Substitutions in a minibinder against a CHRD domain-containing protein

The target is a CHRD domain-containing protein from an Actinomycetes bacterium.

Target sequence: MSVSSGEKGERMHRRSLLAATVLAALATVGTAGARPDGGDQGTMCVHNTRLVAANETTGSTSTAKGHAQIKVQNDGAIQWKVFVLNRDGETFFAGHVHVGLVGVAGPVVLPLHLGPATTARQIRDRGESSASTTLGAAICTNPSNYYVNYHTTAFPGGAIRGQLG

Starting binder sequence: MITFPELYIKLYSYGDKELAQIVFLVYDALSEEDARRFLAEISRVDPDDKEAFVREVKRVAEEFARKLEREAAAQ

Every structure and every effect on binding described here is a computational prediction, not a measurement.

Variant 1. What is the expected affinity change for Q21M? Prediction: A decrease. Gln21, in the binder's second helix, hydrogen-bonds to target His96 and rests against Pro111. Methionine keeps the Pro111 contact but gives up the hydrogen bond, which may explain part of the drop. Binder Ala29 and Ala72 also lose contact with target Leu18 and Ser16, respectively.

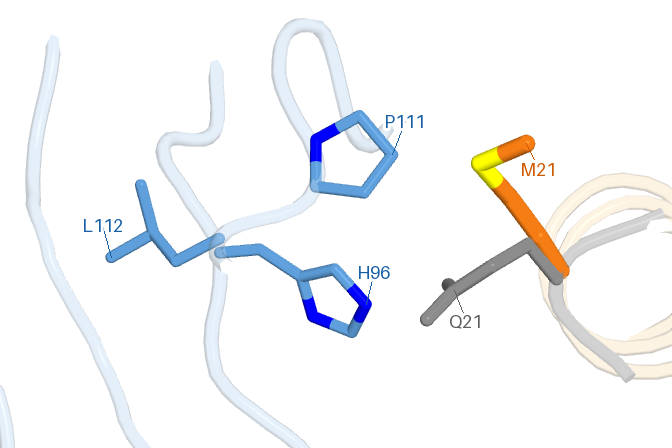
Q21M near target His96, Pro111 and Leu112, with the old side chain in gray, the new one in orange and target residues in blue. Only one of the repeated predictions is pictured each time, with dashes for its possible hydrogen bonds; the text counts only contacts that most of the models share.

Variant 2. Would L30W make this binder worse at binding the target, or better? Prediction: Worse. Leu30, in a binder loop, only grazes target Arg15, and the larger tryptophan finds no lasting partner. Binder Glu69 also comes away from target Leu23, so the cost may be indirect.

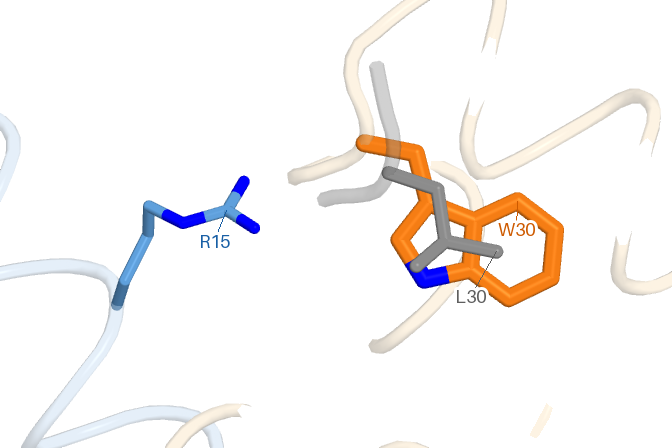
L30W with target Arg15.

Variant 3. How does I9W compare with the running best in affinity? Prediction: It falls far short. Ile9, in the binder's first helix, sits against target Phe93 and Ala117. With tryptophan there, the binder cannot be placed reliably on the target. The space probably suits a compact hydrophobic side chain better than a broad indole ring.

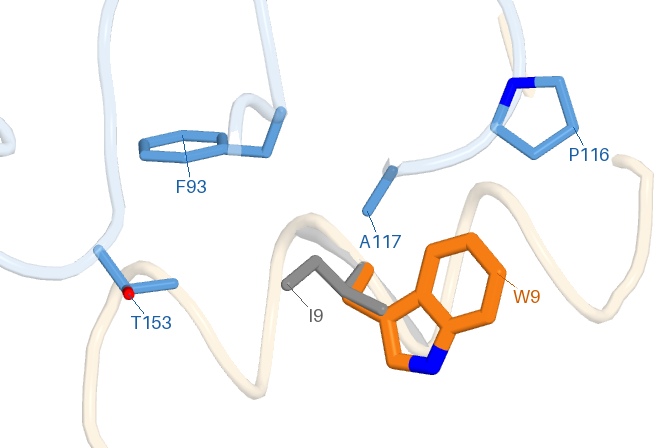
I9W laid onto the earlier design's pose, with target Phe93, Pro116, Ala117 and Thr153.

Variant 4. Do Y8H and Q21M together make the association less stable? Prediction: Yes, much less stable. Binder Tyr8, in the first helix, lies against Phe93 and Ala94 on a target strand, while Gln21 reaches His96 and Pro111. The variant has no dependable binding position. Q21M alone costs less, suggesting that the smaller, more polar histidine adds to the damage, although Y8H is not tested alone.

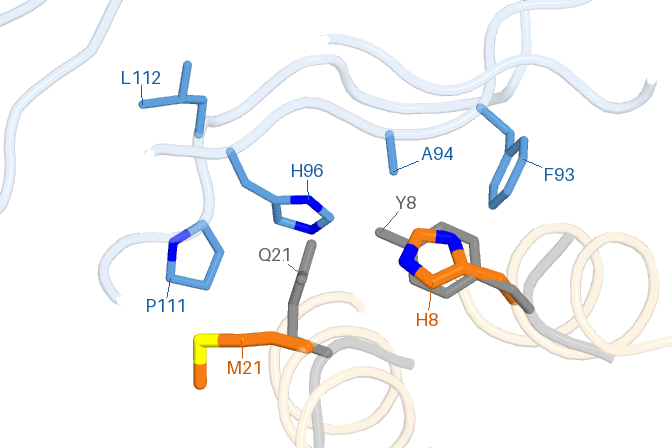
Q21M and Y8H with target Phe93, Ala94, His96, Pro111 and Leu112.

Variant 5. Should the combination of P5D and A65W be avoided? Prediction: Yes, binding drops sharply. Binder Pro5, in the first helix, nestles against target Phe93, Thr153 and Pro156. Ala65, in the fourth, meets Val22 and Leu23 on a target helix. No convincing complex emerges after the substitutions. Either a charge on a largely nonpolar patch or a bulky ring between helices could be responsible.

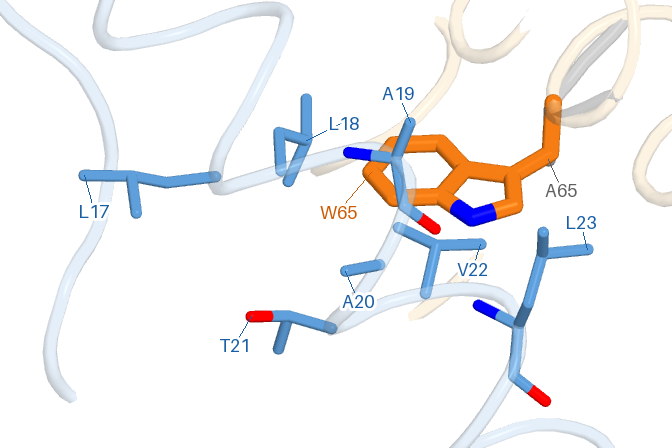
A65W laid onto the earlier design's pose, with the target stretch from Leu17 to Leu23.

Variant 6. Does I22M make the binder bind better? Prediction: No, binding stays about the same. Binder Ile22, in the second helix, touches target Ala25 and Leu26, whereas methionine holds no consistent contact. Binder Leu25 and Ala65 also part from target Val22 and Leu23, respectively. These contacts with the target helix seem to contribute little, and Ile22 stays.

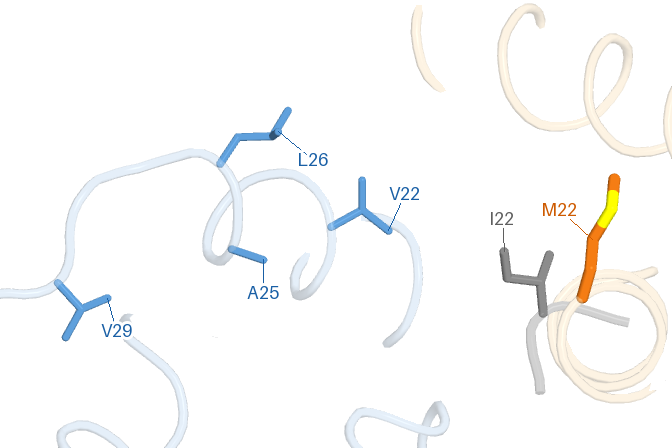
I22M with target Val22, Ala25, Leu26 and Val29.

Variant 7. What affinity change is expected from D28S? Prediction: An increase. Asp28, in the binder's second helix, brushes the target loop at Gly106, Pro107 and Val108. Serine makes no persistent contact here, so new packing does not explain the gain. Removing a negative charge beside a nonpolar loop may be what helps. D28S enters the running best.

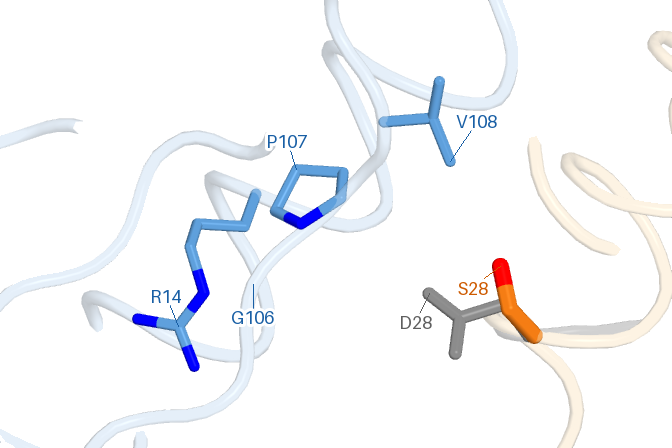
D28S with target Arg14, Gly106, Pro107 and Val108.

Variant 8. Would I22V make binding worse or better? Prediction: Neither, to any real degree. Valine is a shorter branched side chain that preserves isoleucine's contacts with target Ala25 and Leu26, and binder Phe24 picks up target Ala94. Like the methionine variant, this suggests some freedom among nonpolar residues at position 22. The substitution is not kept.

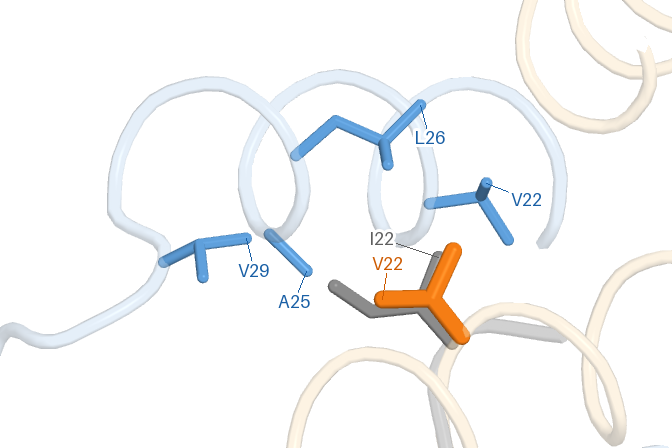
I22V with target Val22, Ala25, Leu26 and Val29.

Variant 9. How does the Y8W and E69M variant compare with the running best in affinity? Prediction: It falls well below it. Binder Tyr8 covers target Phe93 and Ala94, and Glu69, in the fourth helix, leans on target Leu23. The variant's placement on the target becomes uncertain. Tryptophan may be too large for the tyrosine site, but its effect cannot be separated from that of E69M.

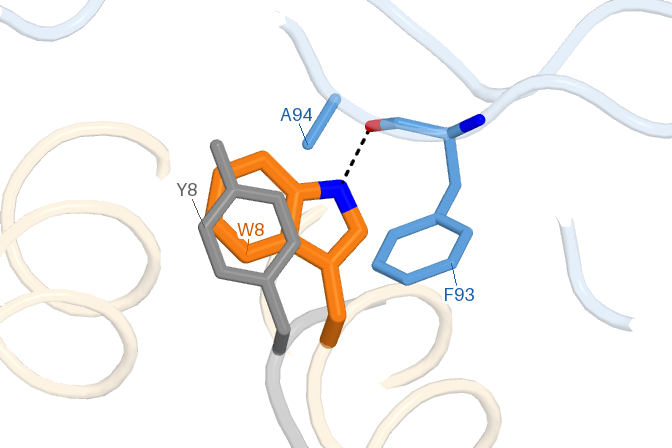
Y8W with target Phe93 and Ala94.

Variant 10. Does A29F make the association less stable? Prediction: Yes, by a wide margin. Binder Ala29, at the end of the second helix, touches target Leu18 and hydrogen-bonds through its backbone to Arg15. Phenylalanine keeps Leu18 and reaches Pro107, but the hydrogen bond disappears. The ring may prevent the close approach that alanine allows.

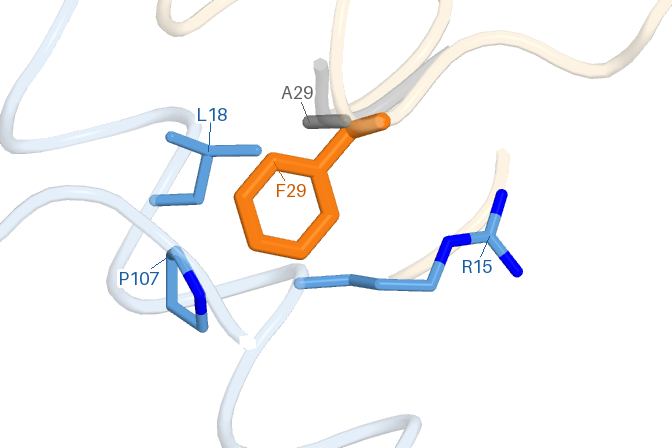
A29F with target Arg15, Leu18 and Pro107.

Variant 11. Should F4L be avoided? Prediction: No, it boosts binding greatly. Phe4, in the binder's first helix, contacts target Phe93, while leucine only skims Pro156. Elsewhere, binder Phe24 gains target Ala94, and Ser28 now meets Pro107 and hydrogen-bonds to the backbone of Val108. Binder Ile22, Val26 and Glu62 lose contacts with the target helix. The smaller side chain may let the binder settle better against the strands and loops. F4L joins D28S in the running best.

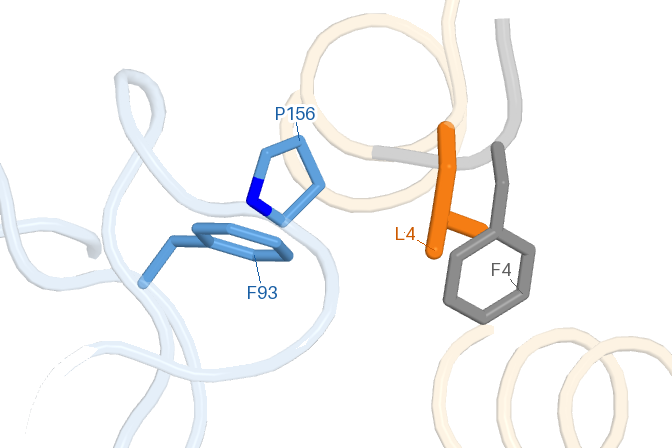
F4L with target Phe93 and Pro156.

Variant 12. Do Y12Q and E69A together improve binding? Prediction: No, the variant binds far worse. Binder Tyr12, in the first helix, lies along the target loop at Gly115 and Pro116. Glutamine trades that packing for a hydrogen bond to the Gly115 backbone. Ala69 lacks glutamate's contact with target Leu23, and binder Leu25 loses target Val22. Aromatic rings pack well against proline, so losing the tyrosine is a plausible cause, though neither substitution is isolated.

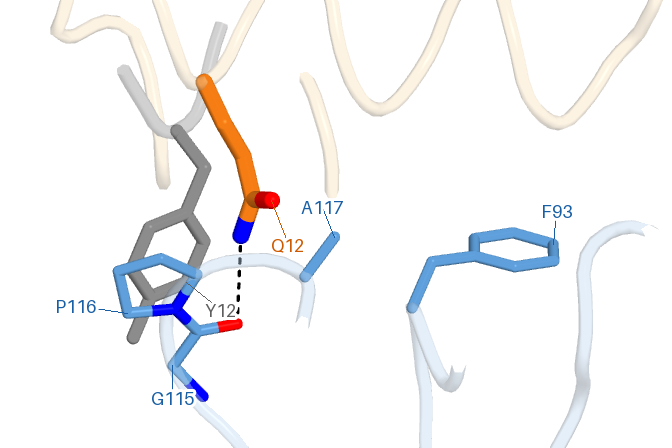
Y12Q with target Phe93, Gly115, Pro116 and Ala117.

Variant 13. What is the expected affinity change for L25M with A35R? Prediction: An increase. Binder Leu25, in the second helix, touches target Val22 and Val108. The longer, more flexible methionine keeps Val108 and exchanges Val22 for Pro111. Position 35, in the third helix, makes no regular target contact as alanine or arginine. The visible change is at position 25, but the gain belongs to the pair, and both are carried forward.

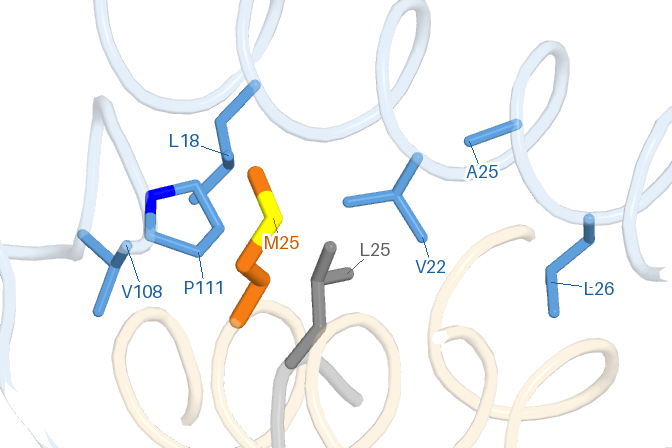
L25M with target Leu18, Val22, Ala25, Leu26, Val108 and Pro111.

Variant 14. Would L19M make this binder worse or better at binding? Prediction: About the same. Neither leucine nor methionine at this position in the binder's second helix engages the target consistently, so the conservative swap has little to alter. Leu19 stays.

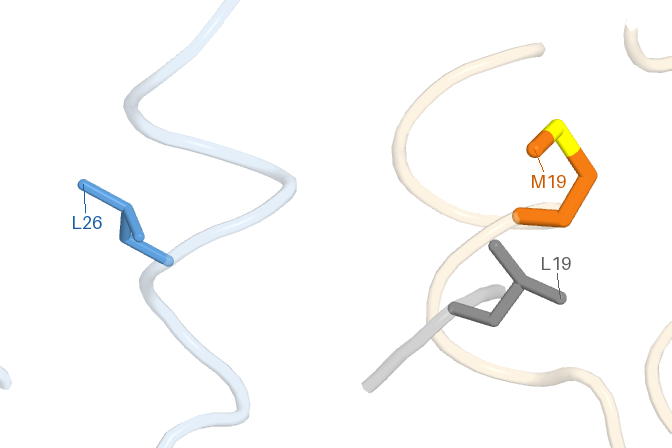
L19M with target Leu26.

Variant 15. How does P5L with R66W compare with the running best in affinity? Prediction: It is much weaker. Binder Leu5 keeps proline's contacts with target Phe93 and Thr153 but loses Pro156. In the fourth helix, Trp66 reaches target Leu23, which arginine does not. Binder Glu62 meets target Leu26, Tyr12 hydrogen-bonds to the backbone of target Leu114, and Gln21 recovers a hydrogen bond to His96 that the running best lacks. However, binder Ile9 loses target Phe93 and Ala117, and Phe24 loses Ala94. Disturbed packing around Phe93 seems to outweigh the additions, whichever substitution causes it.

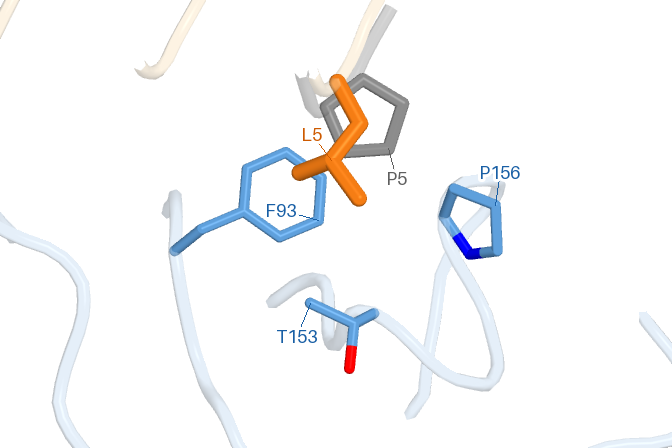
P5L with target Phe93, Thr153 and Pro156.

Variant 16. Does L68A make the association less stable? Prediction: No, stability is about the same. Leu68, in the binder's fourth helix, touches target Arg15 in the starting design but has no firm contact in the running best. Alanine only just reaches target Val22. Little appears to depend on this side chain now, and the substitution is not kept.

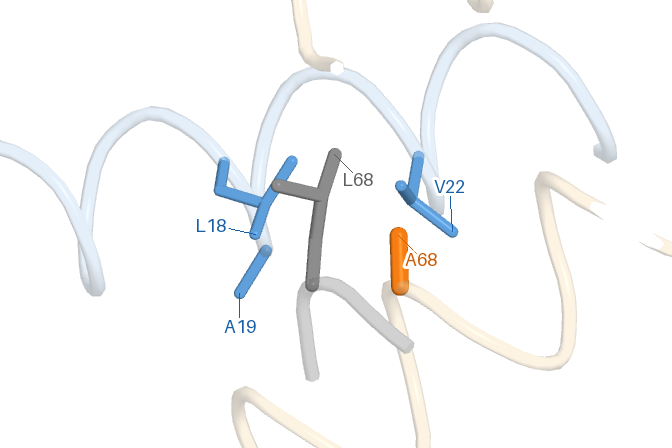
L68A with target Leu18, Ala19 and Val22.

Variant 17. Should P5F with S28M be avoided? Prediction: Yes, binding falls steeply. Binder Pro5 fits against target Phe93, Thr153 and Pro156, while Ser28 touches Pro107 and hydrogen-bonds to the Val108 backbone. With both enlarged, no trustworthy binding arrangement is found. Crowding at either site is plausible, and methionine also lacks serine's hydroxyl, but the effects cannot be told apart.

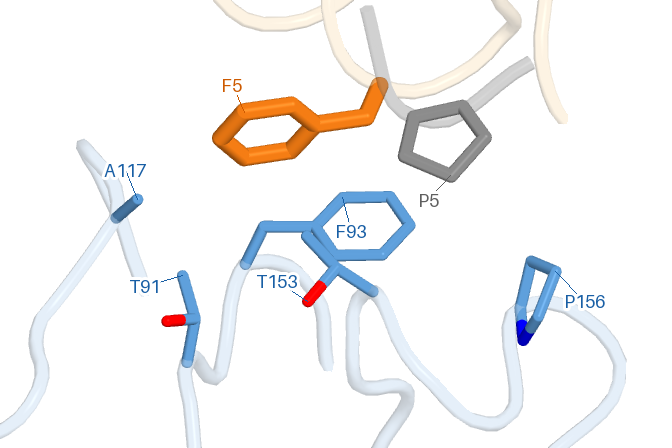
P5F with target Thr91, Phe93, Ala117, Thr153 and Pro156.

Variant 18. Does L4H make the binder bind better? Prediction: No, it binds much worse. Binder Leu4 has only a glancing contact with target Pro156, and histidine loses even that. Binder Ser28 slips off target Pro107, while Glu71 forms a salt bridge with target Arg15. The local contacts hardly explain so large a drop. Since leucine beats both phenylalanine and histidine, a nonpolar side chain without a ring may seat the binder best.

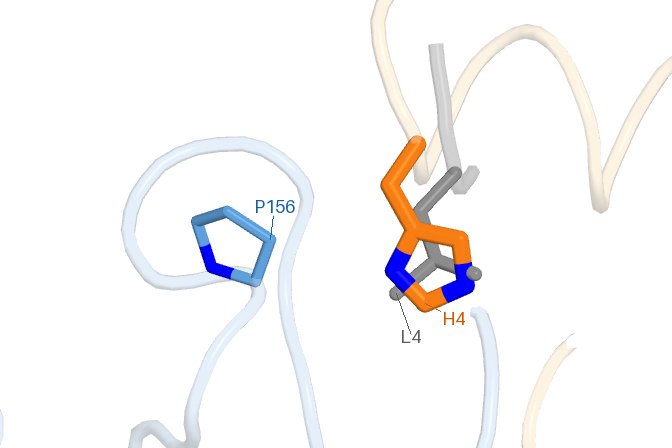
L4H with target Pro156.

Variant 19. What affinity change is expected for F24Y? Prediction: A large decrease. Phe24, in the binder's second helix, sits among target Phe93, Ala94, His96, Val108 and His151. Tyrosine adds hydrogen bonds to His151 and the Pro156 backbone but loses Ala94. Binder Ser28 also loses both its Pro107 contact and its hydrogen bond to Val108. Making room for the hydroxyl probably shifts the helix, costing more than the new bonds return.

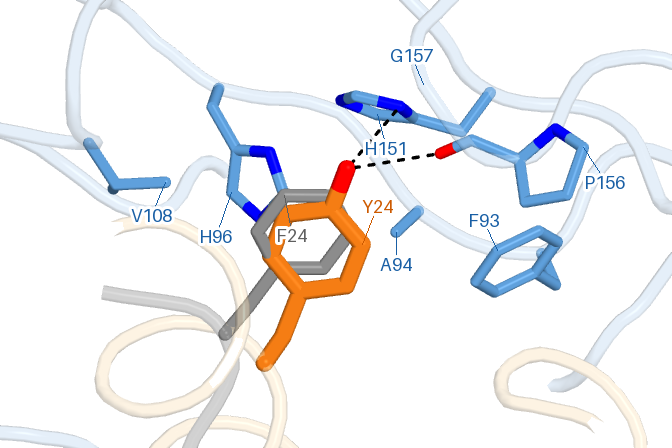
F24Y with target Phe93, Ala94, His96, Val108, His151, Pro156 and Gly157.

The best design overall is variant 13, which carries F4L, L25M, D28S and A35R. It is predicted to bind far better than the starting design, with a confidently modelled interface.

Final binder sequence: MITLPELYIKLYSYGDKELAQIVFMVYSALSEEDRRRFLAEISRVDPDDKEAFVREVKRVAEEFARKLEREAAAQ

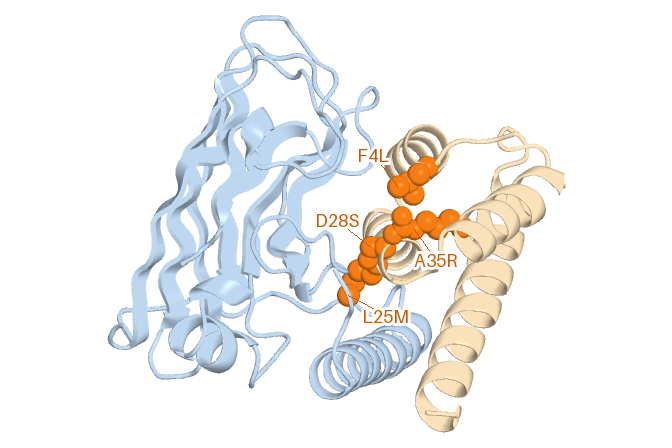
The whole final complex, with the target in pale blue, the binder in pale orange and the side chains that differ from the start as orange spheres.

What does this target want from a binder? The predictions favor close, mostly nonpolar packing by the binder's first two helices around target Phe93 and the nearby loops. In the first helix, that means compact Pro5 and Ile9 beside Phe93, aromatic Tyr8 over Phe93 and Ala94, and Tyr12 along Gly115 and Pro116. The evidence for positions 5, 8 and 12 comes only from paired substitutions. Leucine is the preferred residue at position 4, despite its slight contact.

In the second helix, the predictions favor phenylalanine at 24, in the pocket by target His96 and His151, and a small, uncharged serine at 28, beside Pro107 and Val108. Glutamine is preferred to methionine at 21, next to target Pro111, although its His96 hydrogen bond is absent from the final complex. Methionine at 25 spans target Val108 and Pro111 and is favored in combination with Arg35. Binder positions 19, 22 and 68 tolerate the nonpolar replacements tried.

The predictions argue against bulky rings at binder positions 9, 29 and 30, phenylalanine or histidine at 4, aspartate at 28 and tyrosine at 24. In these variants, added hydrogen bonds do not make up for disturbed packing.